# Fitting a minibinder to a butyrophilin-like domain

A protein surface that mixes exposed aromatic rings with charged, flexible loops poses a problem of matching. A binder must cover the rings while leaving the polar groups it buries with partners to replace water. The target here, butyrophilin subfamily 1 member A1-like from Rhineura floridana, offered such a surface to a 63-residue helical minibinder. All structures and effects on binding described below were estimates from a structure prediction model, and none was measured.

Target sequence, possibly a single domain of the protein: GKSIGHVTLDPDTAHPLLVVCDDQKSVMWRGEKQDLPKNPERFEKMFCVLGCERFTSGRHCWEVEVEAGWKETMWAVGVAKESVQRKGVVGFCPKKGFWAVGKDFSVSVFPGQFWAFRSSKPNLLKLRWFWETPLTLSREPRKIRVSLDYEEGCVKFFDADTNESVFTFTSASFSGEEVRPFFWLNAGVVLKC

Starting binder: ELSEAQKIFISVFEKLDEKGQEKFLENILFAAQVVNKVLYQNKDKSREEIVEIAKELIAKDLS

Helix 3 of the binder initially lay along the target's Trp29, Phe47, Trp70 and Trp184, while helices 1 and 2 reached a patch around the target's Pro122 and Leu124. Each variant made one change to the incumbent, the best design up to that point, and was compared with it.

## The middle of helix 3 and a site off the interface

The first variant, K37A, shortened a helix 3 lysine that rested against the target's Trp29 and Phe47. It came out ahead in the prediction and became the incumbent. Ala37 still touched Trp29, although the binder's Tyr40 lost its contact with that ring, and the binder's Asp61 gained a salt bridge to the target's Lys45. A plausible reason for the gain was the removal of a positive charge from hydrophobic surroundings, where it would have been costly to strip of water.

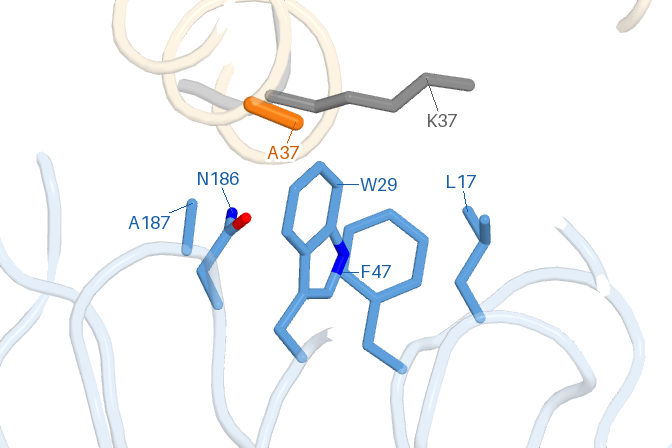
K37A beside the target's Trp29 and Phe47, with the old side chain in gray, the new one in orange and target residues in blue. These views use one predicted model apiece and draw its polar contacts as dashes; a bond that most other predictions lack is treated as absent in the text.

A32M lengthened a helix 3 alanine that only grazed the target's Met74 and Phe105. Predicted affinity was essentially unchanged, and the alanine stayed. The methionine did reach Phe105, but the contact may have been too modest to pay for ordering a flexible side chain.

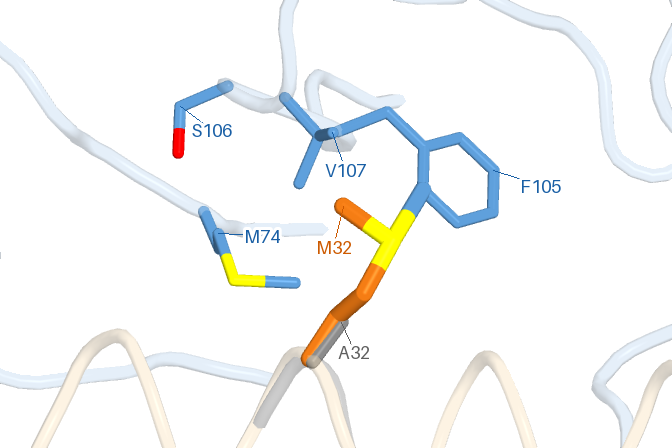
A32M with the target's Met74, Phe105, Ser106 and Val107.

In helix 1, V12A trimmed a valine that had no lasting contact with the target. The modelled interaction held level, so the change was set aside. Ala12 was equally detached, and a new contact between the binder's Gln41 and the target's Gly31 brought no evident benefit.

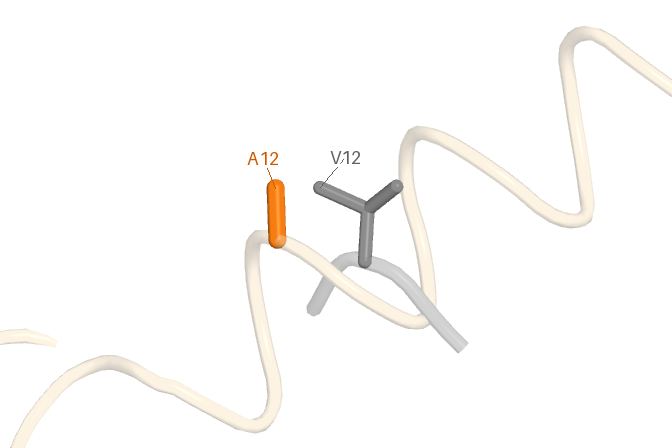
V12A, with no target residue near enough to be drawn.

N36D put a negative charge in helix 3, where Asn36 hydrogen-bonded to the target's Glu72 backbone and Asn186 and lay against Met74. The change was predicted to diminish binding and was dropped. Asp36 left those partners and bonded to the target's Ser106 instead, while the binder's Glu22 and Glu26 lost their salt bridges to the target's Lys95 and Lys96. Aspartate cannot donate a hydrogen bond as asparagine does, and its charge was probably unwelcome near Glu72.

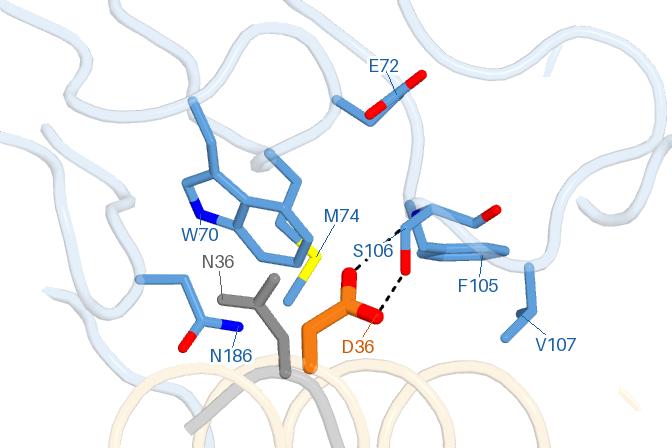
N36D among the target's Glu72, Met74, Ser106 and Asn186.

## The Leu124 patch and the aromatic face

The binder's Ile10, in helix 1, leaned on the target's Leu124 and Leu125, and I10W replaced it with a much larger ring system. The variant finished about even in the prediction and was not adopted. Trp10 found no stable partner, which suggested that the isoleucine's contacts had contributed little.

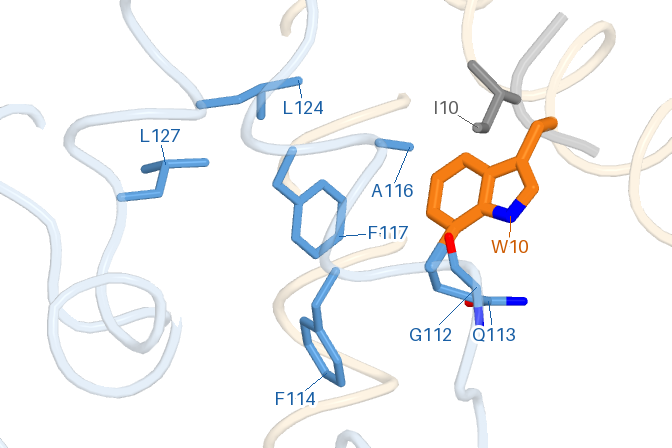
I10W near the target's Phe114, Phe117, Leu124 and Leu127.

N36L exchanged the helix 3 asparagine, with its hydrogen bonds to the target's Glu72 and Asn186, for a nonpolar residue of similar size. This was expected neither to help nor to hurt, and Asn36 was retained. Leucine nestled among the target's Glu72, Thr73, Met74, Phe105 and Asn186, apparently making up in packing for the lost bonds. Since leucine could not donate a side-chain hydrogen bond either, aspartate's charge became the likelier explanation for its result.

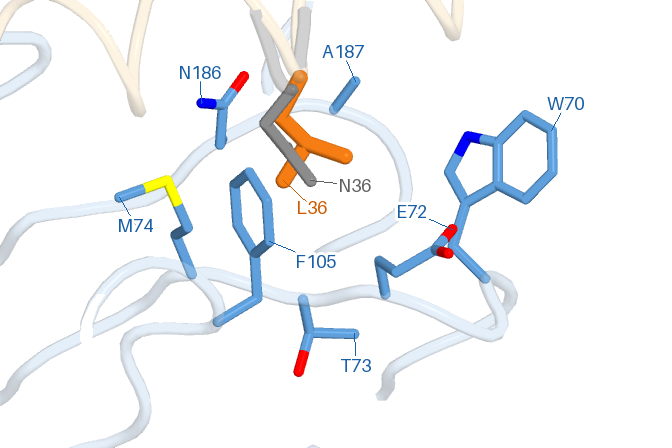
N36L against the target's Glu72, Thr73, Met74, Phe105 and Asn186.

Q21A removed most of a helix 2 glutamine that touched the target's Pro122. Predicted binding scarcely moved, and the incumbent stood. Ala21 no longer reached the target, and the binder's Phe9 slipped off the target's Leu124, so neither contact seemed important.

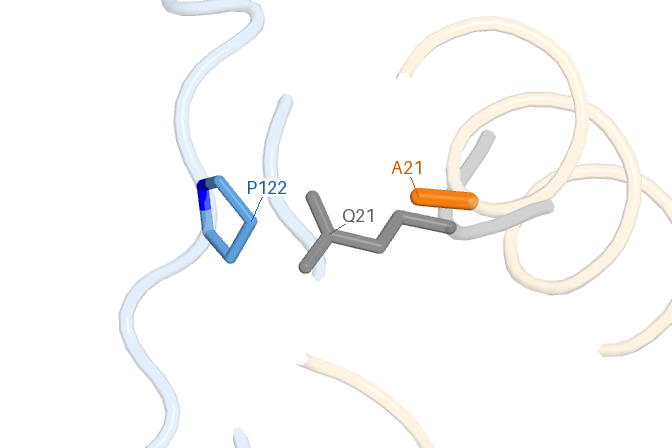
Q21A next to the target's Pro122.

A37R placed arginine where the incumbent's alanine met the target's Trp29. The modelled interaction got weaker, and alanine remained. Arg37 also touched Trp29, so the contacts alone did not explain the loss. Arginine can stack favorably on tryptophan, but this result and the earlier one for lysine suggested that positive charge was poorly accommodated here.

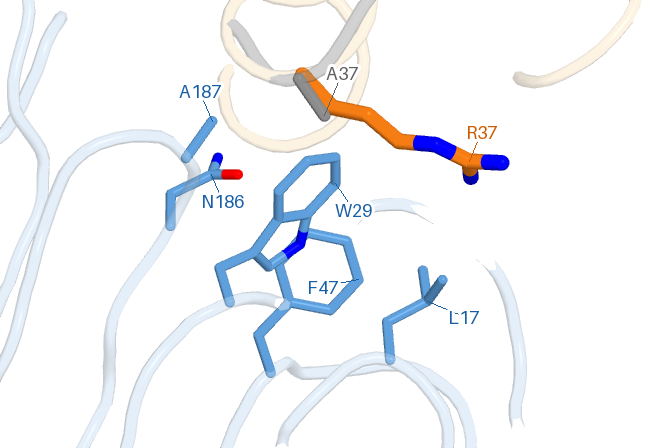
A37R beside the target's Leu17, Trp29 and Phe47.

Further along helix 3, L39M altered a leucine lying against the target's Trp70. The prediction did not separate the two designs, so leucine was kept. Methionine covered the same ring, as might be expected of another medium-sized hydrophobic residue.

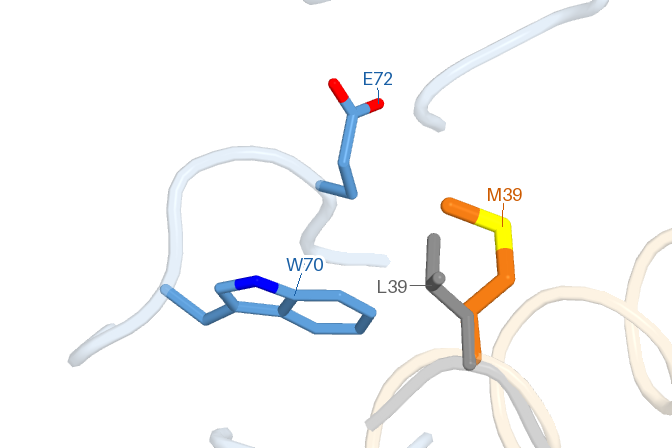
L39M with the target's Trp70 and Glu72.

A37Y substituted a large, neutral aromatic residue for the alanine facing the target's Trp29. Predicted affinity stayed about the same, and the variant was not carried forward. Tyr37 touched both Trp29 and the target's Phe47. The position evidently had room for bulk, strengthening the inference that charge had been the trouble with lysine and arginine.

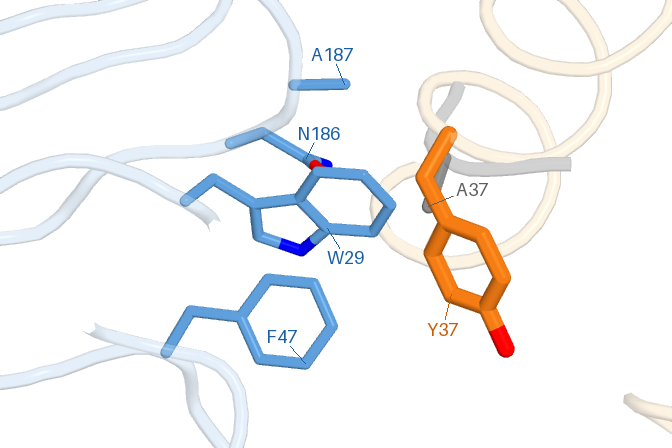
A37Y against the target's Trp29 and Phe47.

## Helices 1 and 2 and the start of helix 3

F9M replaced a helix 1 phenylalanine that contacted the target's Leu124. The change was neutral in the prediction and was left behind. Met9 merely brushed the leucine, a further sign that this patch supplied little of the modelled binding.

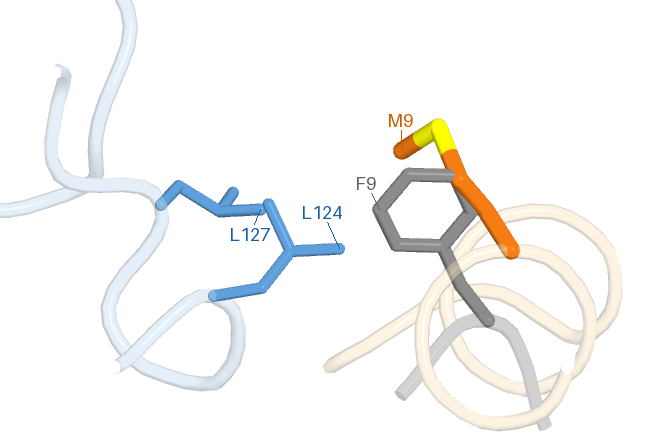
F9M near the target's Leu124 and Leu127.

In helix 2, E22Y removed a glutamate that formed salt bridges with the target's Lys95 and Lys96. The modelled interaction was about as strong as before, and glutamate stayed. Tyr22 lay against the target's Cys93, Lys95 and Phe130. Salt bridges exposed to water often contribute little, so this packing may have been enough to replace them.

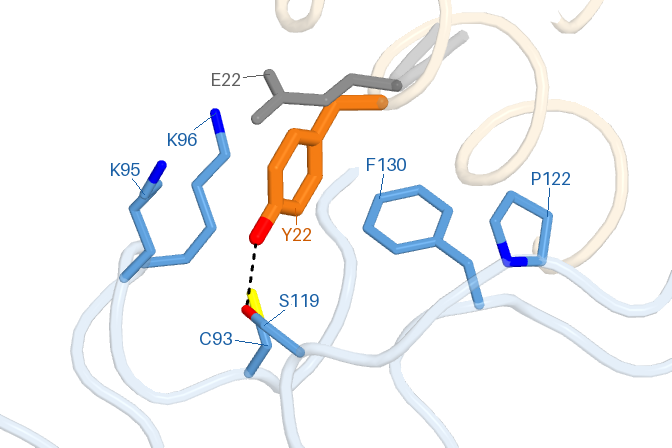
E22Y with the target's Cys93, Lys95, Lys96 and Phe130.

L25V shortened a helix 2 leucine that met the target's Pro122, Phe130 and Trp131. No appreciable effect on binding was predicted, and the incumbent was unchanged. Valine kept those neighbors and also touched the target's Trp129, suggesting that the site was not particular about hydrophobic shape.

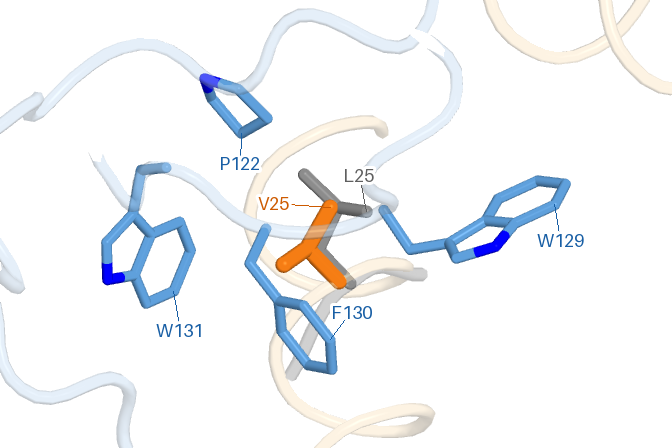
L25V among the target's Pro122, Trp129, Phe130 and Trp131.

Near the start of helix 3, I28K introduced a positive charge in place of an isoleucine resting on the target's Val107. Predicted affinity was far higher, and this variant became the incumbent. Lys28 formed a salt bridge with the target's Asp104, hydrogen-bonded to the backbone and side chain of Ser106, and lay against Phe110. Its amino group thus had a complementary charge and hydrogen-bond acceptors, which probably repaid the cost of leaving water.

The binder also shifted on the target. Its Ser3 and Ala5 reached the target's Glu72, and Ala5 met Phe105, while its Phe9, Glu18 and Gln21 gave up contacts with the target's Leu124, Lys95 and Pro122, respectively. The predicted gain may have owed as much to this new seating as to the lysine's own bonds.

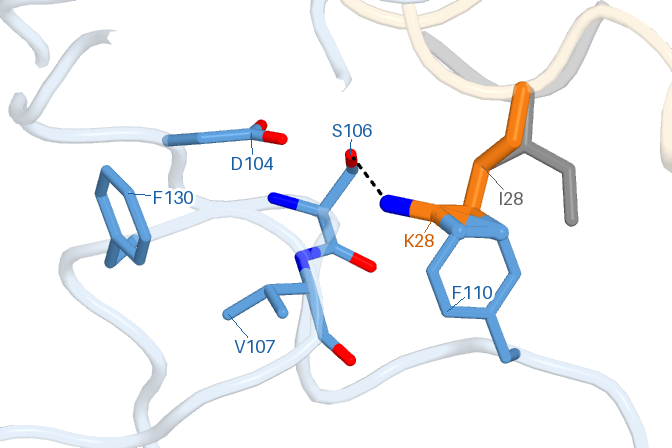
I28K with the target's Asp104, Ser106, Val107 and Phe110.

## Helix 1 and the Phe105 loop

F13Y added a hydroxyl to a helix 1 phenylalanine that, in the shifted complex, had no consistent target contact. The variant tied with the incumbent in the prediction and was not kept. Tyr13 reached the target's Leu127, and the binder's Leu2 and Gln6 picked up contacts with the target's Val109 and Ser108, but these additions seemed too peripheral to matter.

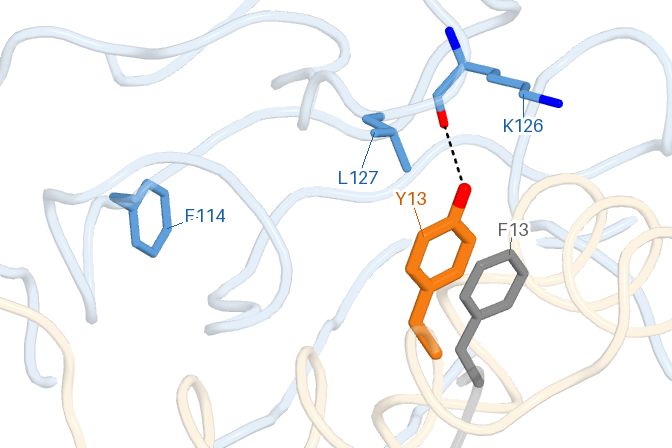
F13Y near the target's Phe114, Lys126 and Leu127.

F9M was then made in the new setting, where the binder's Phe9 lay against the target's Phe105, Ser106 and Val109. Predicted binding again held steady, and phenylalanine remained. Met9 kept only the Phe105 contact, and the binder's Lys28 lost its hydrogen bond to the Ser106 side chain. Neither that bond nor the aromatic ring appeared essential.

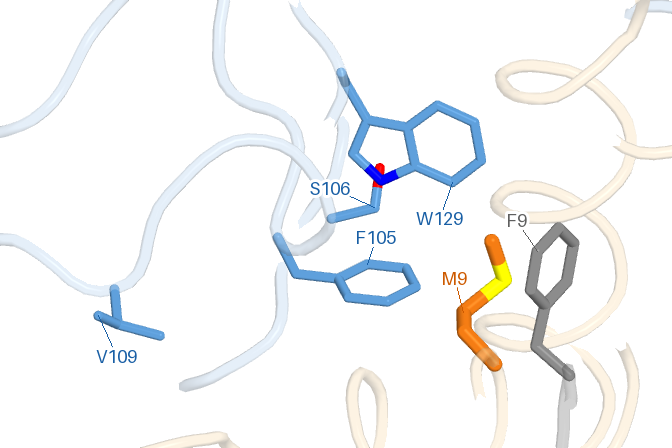
F9M beside the target's Phe105, Ser106 and Val109.

Q6E placed a negative charge in helix 1, where Gln6 hydrogen-bonded to the target's Phe105 backbone and Ser108 and touched Val109. It came out neither ahead nor behind in the prediction, so glutamine was retained. Glu6 touched only Phe105, and the bond from the binder's Lys28 to the Ser106 side chain was again absent. The glutamine's bonds had probably been worth little more than bonds to water.

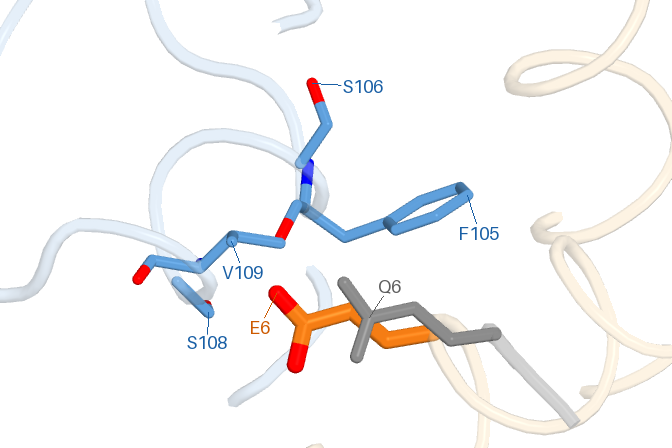
Q6E with the target's Phe105, Ser106, Ser108 and Val109.

## What the surface asked of a binder

The best design overall carried K37A and I28K. Its predicted binding was far stronger than that of the starting design, and its interface was modelled with confidence.

Final binder: ELSEAQKIFISVFEKLDEKGQEKFLENKLFAAQVVNAVLYQNKDKSREEIVEIAKELIAKDLS

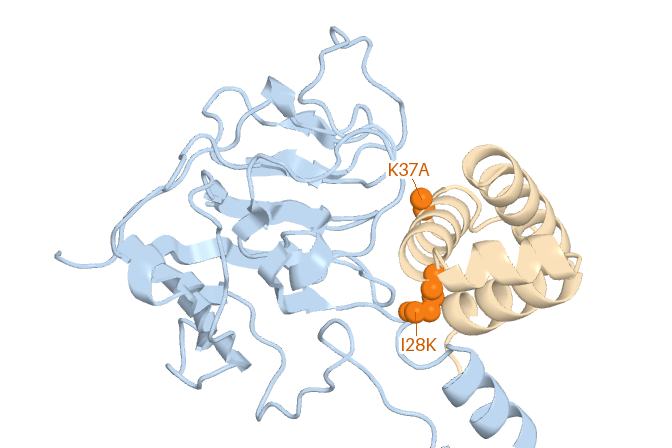
The whole final complex, with the target in pale blue, the binder in pale orange and the side chains that differ from the start as orange spheres.

The predictions favored an interface carried by helix 3. The binder's Leu29 and Phe30 supplied hydrophobic cover for the target's Met46, Val89, Phe92 and Trp184. Its Gln33 hydrogen-bonded to Trp184 and the backbone of Lys45 and Phe47, and its Tyr40 lay across Trp29 and Trp70. These binder positions were never varied, so their importance was inferred from modelled contacts alone. Helix 1 added cover over the target's Phe105 loop and tolerated the changes made there, as had helix 2 before the shift.

Charge mattered more than size in the predictions. They favored lysine at binder position 28, within reach of the target's Asp104 and Ser106, and a medium-sized hydrophobic residue, leucine or methionine, served at 39. They favored neutral side chains at 36, where asparagine and leucine were comparable, and at 37, where alanine and tyrosine were. The choices to avoid were aspartate at 36, near the target's Glu72, and lysine or arginine at 37, against its Trp29.